The target was a DUF306 domain-containing protein from Chlorobium.

Target sequence: MSKMVHDMNIHGWLDYRRFAVLLLSMLLLASGCSQQLSKPEQRKPLINTTWRAVEINGSRVMFLPGQKLDVSLVLYASGYIRGYTGCNSFMGSYSRTADLLRLTPADRTEMACSPVIMAREREFIKALRQVARYEISGAVLKLFSKDGSKVLELIAVRAS

Starting minibinder sequence: MLYELLEQLRNAKDPEEQERLMKEFYKAFRARFLSKDPPDEEAEELMDEFERIYAEIERKQAQ

Folding the sequences together gives this model.
Amino acid sequence: MSKMVHDMNIHGWLDYRRFAVLLLSMLLLASGCSQQLSKPEQRKPLINTTWRAVEINGSRVMFLPGQKLDVSLVLYASGYIRGYTGCNSFMGSYSRTADLLRLTPADRTEMACSPVIMAREREFIKALRQVARYEISGAVLKLFSKDGSKVLELIAVRAS
Amino acid sequence: MLYELLEQLRNAKDPEEQERLMKEFYKAFRARFLSKDPPDEEAEELMDEFERIYAEIERKQAQ
Repeated sequence: MSKMVHDMNIHGWLDYRRFAVLLLSMLLLASGCSQQLSKPEQRKPLINTTWRAVEINGSRVMFLPGQKLDVSLVLYASGYIRGYTGCNSFMGSYSRTADLLRLTPADRTEMACSPVIMAREREFIKALRQVARYEISGAVLKLFSKDGSKVLELIAVRAS
Repeated sequence: MLYELLEQLRNAKDPEEQERLMKEFYKAFRARFLSKDPPDEEAEELMDEFERIYAEIERKQAQ
């Protein structure tokens, strides 16, 4: 898409009047278009959003052979969480004050999956337990440990 | 049954009954959600509806 008018309309001896009109039009458009140059992000709510994990401790989360569903987390207004580790479903609780967040994954199904999937399950659950703070930008949820390290990054999948 | 508990909660007006039904719903949801592989989509949908009702009850109690 063209960011500037693809305008080569310079016809010599009348250019001053055409330039003045064009400049004035551009000023009007610029004034109207200064209405938020950054994309107005619709910050997804933390609560009742399905968050899909895309990064655990700096490593990308790939959809693995034998995996049935995305690695996911949902936080409920009632104070509960649910999710999927790539192998097992889990439930638990959370607490939140402003941007401070503590997640307590608890009950989990006990299915056996491939060693690679089980290793990622352990990493995901460990990362959830380390969370101390969160930030949301648009559809991206970032979770940080107490020392400020980003332990998880998730994206909204079913936030309607 | 999750569906039956949800219907009872929709019709409950007594705060003590609402609280009881909400606790029973969550307990039943937990048992059902953790008994399936892959996760139970119907149970998840009923839980999402429960959360909407929960939020409405909480809003009214804040008034």

All structures and effects on binding described here were predicted computationally, and none was measured.

## Candidate 1: Glu51

Glu51→Tyr, in the binder's third helix, ranked far lower than the starting design. Glu51 had rested against target Tyr76 and hydrogen-bonded to the target's Ser78 side chain and Ala77–Ser78 backbone. The variant could not be placed reliably, plausibly because a bulky ring cannot reproduce a carboxylate's bonds to this loop.

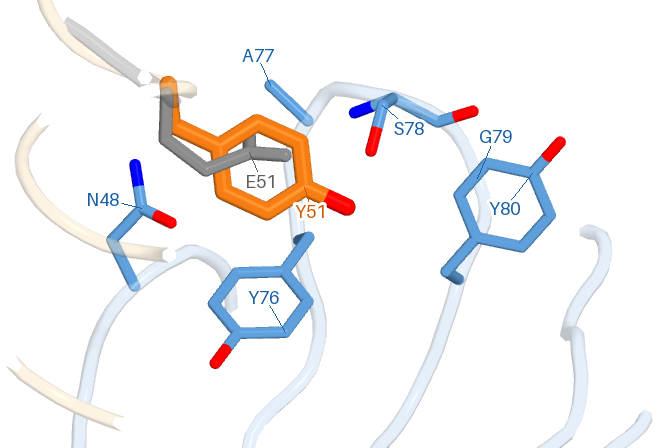
Glu51→Tyr overlaid on the earlier pose near target Tyr76, Ala77 and Ser78, with the old side chain gray, the new one orange and target residues blue. Here and below, any dashes link polar atoms that lie close in one sampled model; the text follows the consensus of the predictions, so the two can differ.

## Candidate 2: Phe33, Pro39, Tyr54

Phe33→His + Pro39→Ala + Tyr54→Leu was predicted to be severely damaging. Phe33, in the second helix, had covered target Arg82, Ser89 and Met91. Loop residue Pro39 had met target Leu69, and Tyr54 had lain against target Ala77 and Ser78. No dependable complex emerged, and the three effects could not be separated.

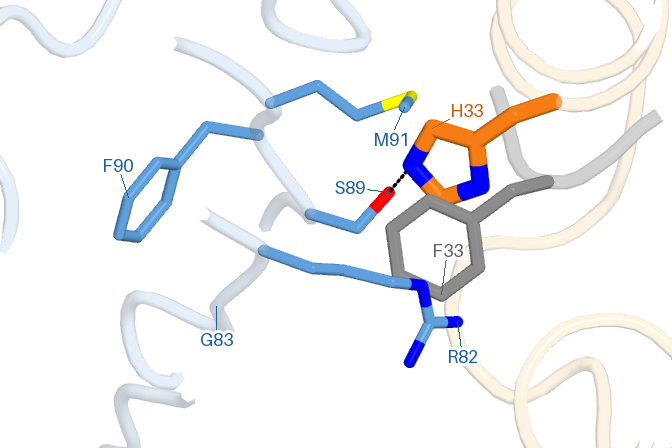
Phe33→His beside target Arg82, Ser89 and Met91.

## Candidate 3: Arg30, Leu34

Arg30→Gln + Leu34→Met underperformed the starting design in silico. Arg30 had contacted target Met91 and formed a salt bridge with target Asp107, while Leu34, one helical turn away, had touched target Asp107 and Thr109. The new binding mode was uncertain, though losing the positive charge may have contributed.

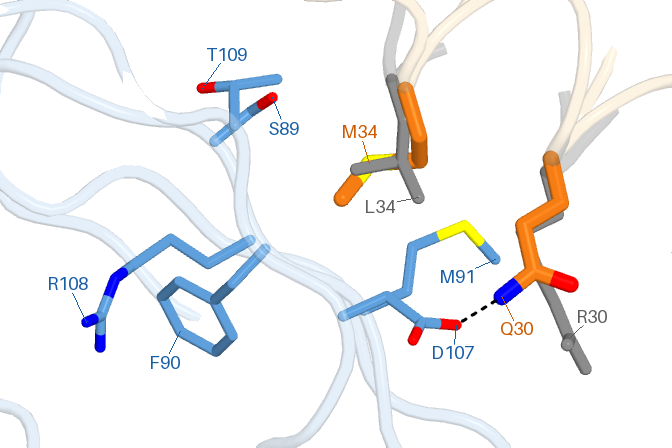
Arg30→Gln + Leu34→Met near target Met91, Asp107 and Thr109.

## Candidate 4: Phe33, Lys36, Met47

With Phe33→Asn + Lys36→His + Met47→Trp, the binder ranked far lower. It lost the ring over target Arg82, Ser89 and Met91 and gained bulk where Met47 had met target Tyr76. Lys36 had only grazed target Thr109. Without a credible placement, no single substitution could be blamed.

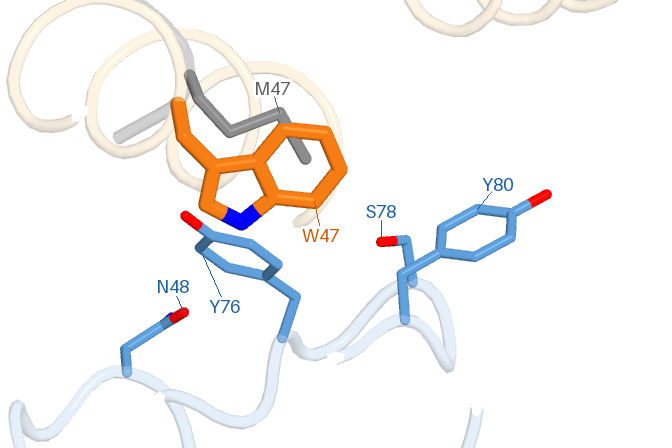
Met47→Trp overlaid on the earlier pose near target Tyr76 and Tyr80.

## Candidate 5: Arg30

The Arg30→Tyr variant was predicted to bind more weakly. Its position on the target was unresolved. Tyrosine could in principle cover target Met91, but it has no positive charge to pair with target Asp107, a likely cost.

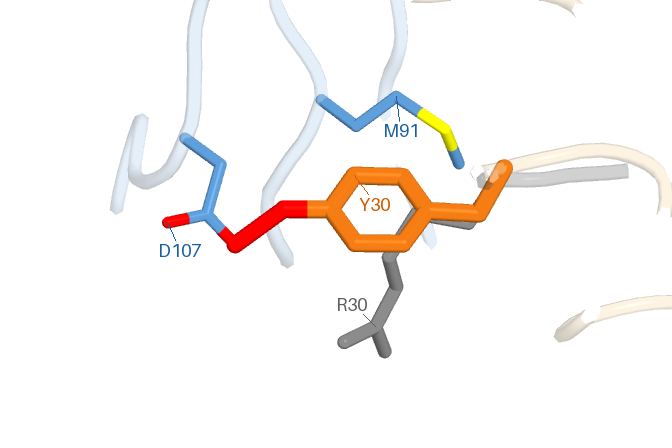
Arg30→Tyr beside target Met91 and Asp107.

## Candidate 6: Lys36, Glu51

Lys36→Tyr + Glu51→Met underperformed heavily in silico and gave no trustworthy complex. Lys36 had been marginal at target Thr109, whereas Glu51 had made hydrogen bonds to target Ala77 and Ser78 that methionine is ill suited to replace. That loss was the likelier cause, although it was not isolated.

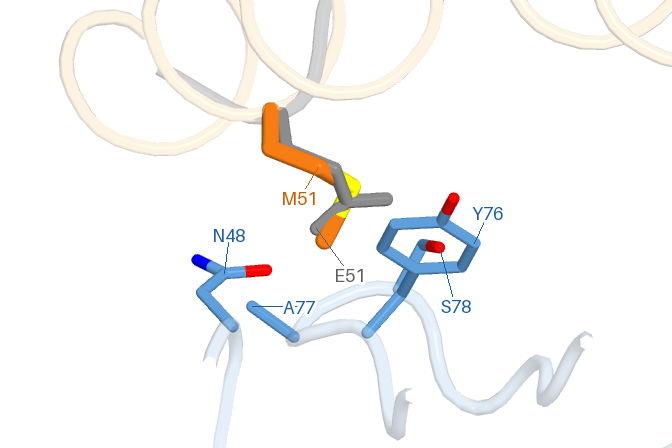
Glu51→Met overlaid on the earlier pose near target Tyr76, Ala77 and Ser78.

## Candidate 7: Arg30

Arg30→Asn ranked far below the starting design, which remained the current lead. The variant had no well-defined placement. Being neutral and short, asparagine probably gave up both the salt bridge to target Asp107 and the reach across target Met91.

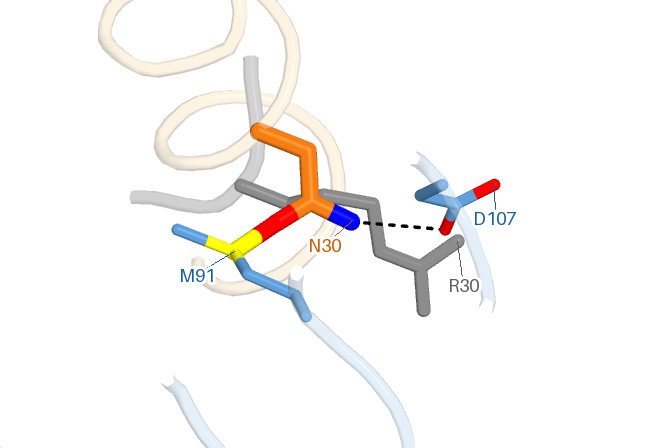
Arg30→Asn beside target Met91 and Asp107.

## Candidate 8: Arg30

Arg30→Lys was predicted to be advantageous, and this candidate became the current lead. Lysine preserved the packing against target Met91 and Asp107 and the salt bridge to the latter. Together with the neutral replacements, this suggested a need for a long, positively charged side chain. The contacts did not explain lysine's advantage over arginine.

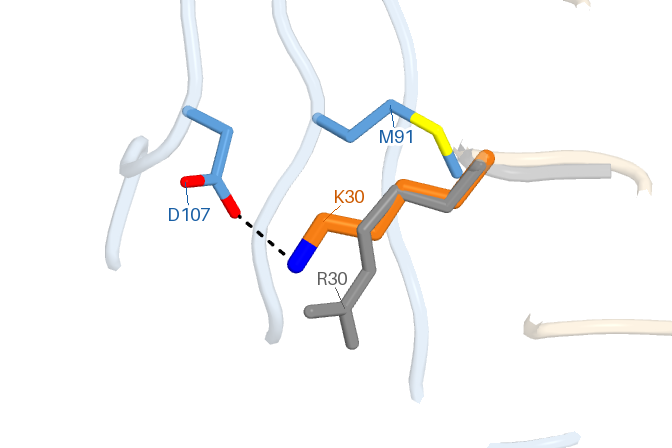
Arg30→Lys beside target Met91 and Asp107.

## Candidate 9: Phe33

Adding Phe33→Tyr to the Lys30 design was predicted to be strongly damaging. Phenylalanine had lain across target Arg82, Ser89 and Met91. A new hydroxyl can be costly to bury without a partner, but the modelled complex was too uncertain to establish a cause.

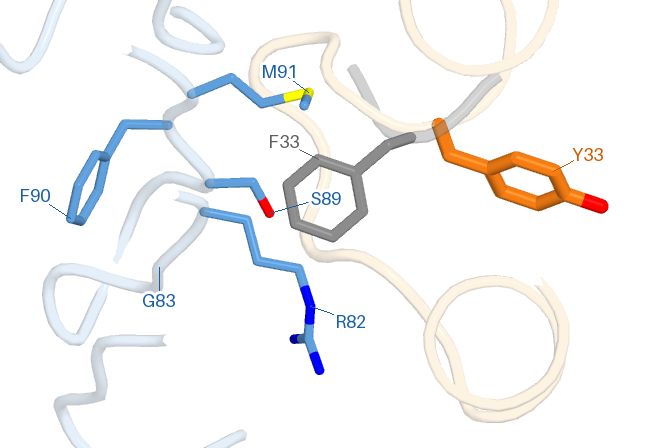
Phe33→Tyr overlaid on the earlier pose near target Arg82, Ser89 and Met91.

## Candidate 10: Phe33, Glu51

Phe33→Tyr + Glu51→Asp outperformed the current lead in silico, and both substitutions were kept. Tyr33 contacted the same target residues as phenylalanine. The shorter Asp51 retained glutamate's interactions, added packing against target Ala77 and regained a hydrogen bond to the target Ser78 backbone that the Lys30 design lacked. Binder Leu34 also reached target Met91.

Because Tyr33 alone had ranked far lower, Asp51 evidently made the difference in this background, perhaps by seating the helices differently. It was not tested with Phe33.

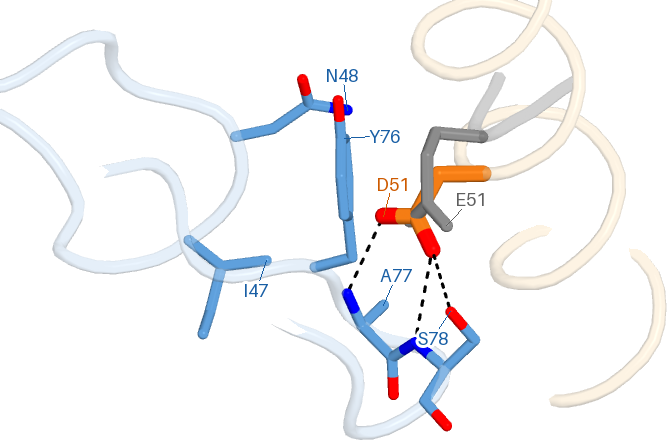
Glu51→Asp beside target Tyr76, Ala77 and Ser78.

## Candidate 11: Leu34

Leu34→Phe ranked lower than the current lead. The ring kept leucine's contacts with target Met91, Asp107 and Thr109 and extended to target Ser89 and Phe90. In the adjacent binder loop, Pro38 met target Lys68, while Pro39 exchanged target Leu69 and Tyr84 for Ser89. The extra bulk may have disturbed neighboring contacts.

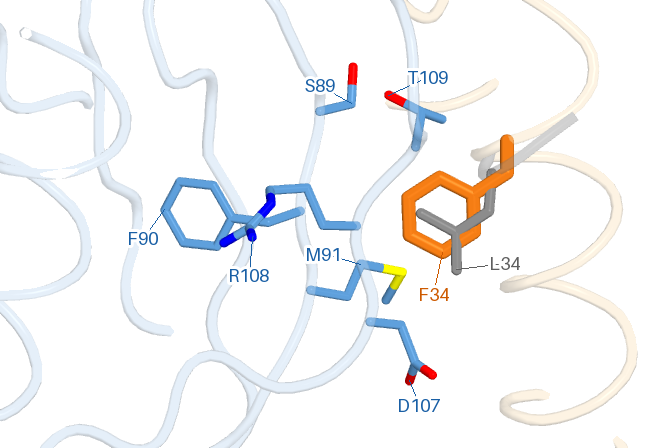
Leu34→Phe among target Ser89, Phe90, Met91, Asp107 and Thr109.

## Candidate 12: Pro38, Glu44

For Pro38→Gly + Glu44→Asp, much weaker binding was predicted. Asp44 kept the salt bridge to target Arg82 but lost glutamate's packing against it, and binder Pro39 left target Tyr84. Position 38 remained peripheral, brushing target Leu69 and Tyr84 instead of Lys68. The shorter acid, a looser loop or both could have been responsible.

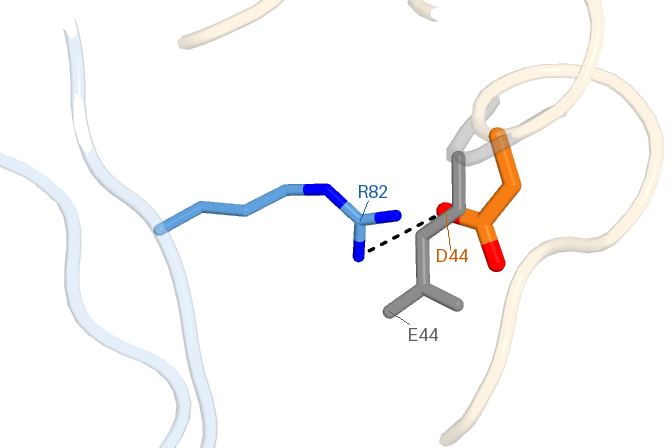
Glu44→Asp beside target Arg82.

## Candidate 13: Leu34, Pro38, Ala43

Leu34→Phe + Pro38→Gly + Ala43→Ser greatly underperformed in silico. Phe34 again spread onto target Ser89 and Phe90, while binder Asp37 lost contact with target Met111. Gly38 only skimmed the surface, and neither residue at position 43 engaged it consistently. Crowding by phenylalanine was plausible, but its share of the loss was unknown.

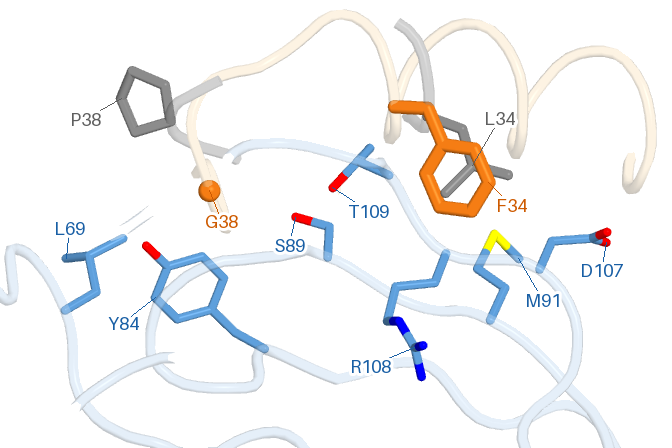
Leu34→Phe + Pro38→Gly near target Leu69, Tyr84, Ser89 and Asp107.

## Candidate 14: Met22, Tyr26, Ala55

Met22→Lys + Tyr26→Val + Ala55→Val ranked higher and became the current lead. Val26 held tyrosine's contact with target Tyr80 but no longer reached target Met91. Position 22 still had no stable contact, and position 55 still only grazed target Ala77. Binder Leu34 lost target Met91, and Asp51 lost its hydrogen bond to the target Ser78 side chain. These changes did not account for the gain.

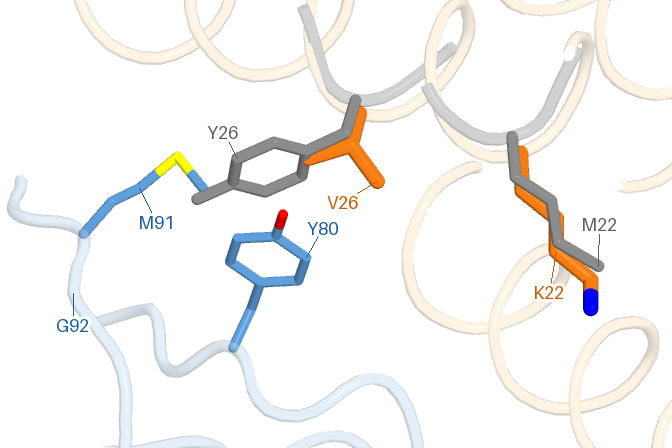
Met22→Lys + Tyr26→Val shown with target Tyr80, Met91 and Gly92.

## Candidate 15: Leu34

In this new background, Leu34→Phe was predicted to be highly damaging. Leucine already touched target Ser89, Phe90, Asp107 and Thr109, and the ring added only Met91. Meanwhile, binder Tyr33 lost target Ser89 and Met91, and binder Asp37 lost its salt bridge to target Lys68. The two binder rings appeared to compete for one surface.

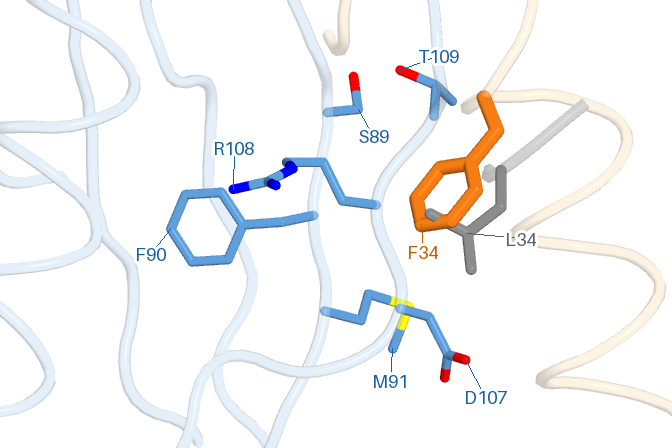
Leu34→Phe near target Ser89, Met91, Asp107 and Thr109.

## Candidate 16: Asp37, Pro38

The Asp37→Pro + Pro38→Gly variant was predicted to bind more tightly and was retained. Pro37 gave up the salt bridge to target Lys68 but lay against target Thr109 as well as Met111. The Gly38 backbone hydrogen-bonded to target Ser89, replacing a glancing contact with target Lys68. Binder Tyr33 and Glu44 both gained contact with target Tyr84, including a hydrogen bond from Glu44.

Shifting the rigid proline and following it with a flexible glycine may have reshaped the loop. Gly38 had also appeared in two much lower-ranked candidates, so any benefit probably depended on context.

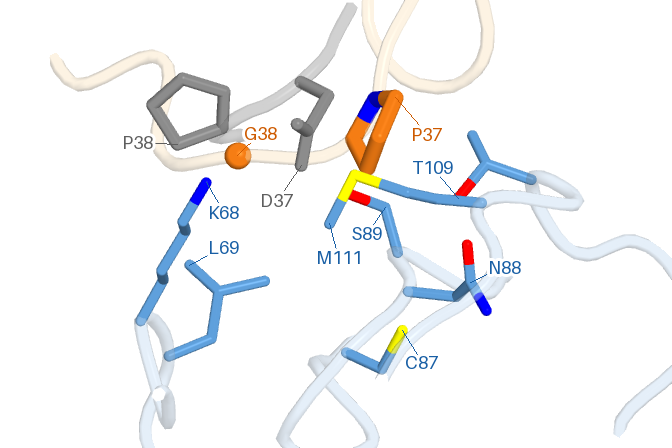
Asp37→Pro + Pro38→Gly near target Lys68, Ser89, Thr109 and Met111.

## Final design and target preferences

Candidate 16 was the best design overall, ranking far higher than the start with a confidently predicted interface. It carried Met22→Lys + Tyr26→Val + Arg30→Lys + Phe33→Tyr + Asp37→Pro + Pro38→Gly + Glu51→Asp + Ala55→Val.

Final sequence: MLYELLEQLRNAKDPEEQERLKKEFVKAFKARYLSKPGPDEEAEELMDEFDRIYVEIERKQAQ

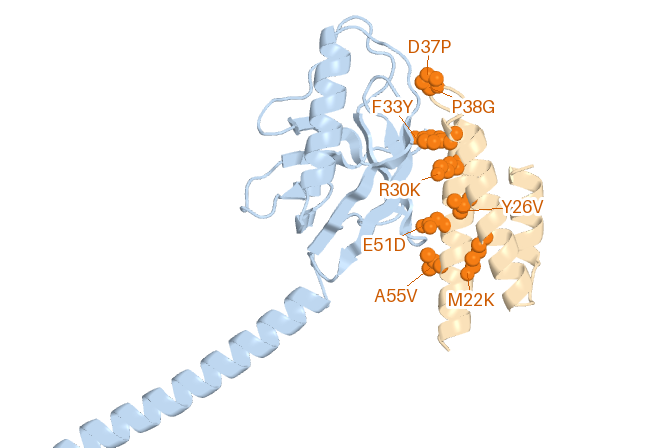
The final complex, with the target pale blue, the binder pale orange and side chains that differ from the start as orange spheres.

The predictions favored a long cation at binder position 30, preferably lysine, facing target Asp107, and a carboxylate at 51 to accept hydrogen bonds from the target's Ala77–Ser78 loop. Position 33 suited an aromatic ring over target Arg82, Ser89 and Met91. Tyrosine, which ultimately hydrogen-bonded to the target Gly83 backbone, was favored there only alongside Asp51. Leucine at 34, a Pro37–Gly38 loop and glutamate at 44, against target Arg82 and Tyr84, completed the preferred pattern.

Further modelled support came from binder Val26 on target Tyr80, Phe29 on target Arg82 and Met91, Met47 on target Tyr76, Asp48 paired with target Arg82, and Tyr54 on target Ala77 and Ser78, although none was varied alone. The predictions argued against neutral residues at 30 or 51, phenylalanine at 34 and, less certainly because they came with other substitutions, smaller polar residues at 33 or aspartate at 44.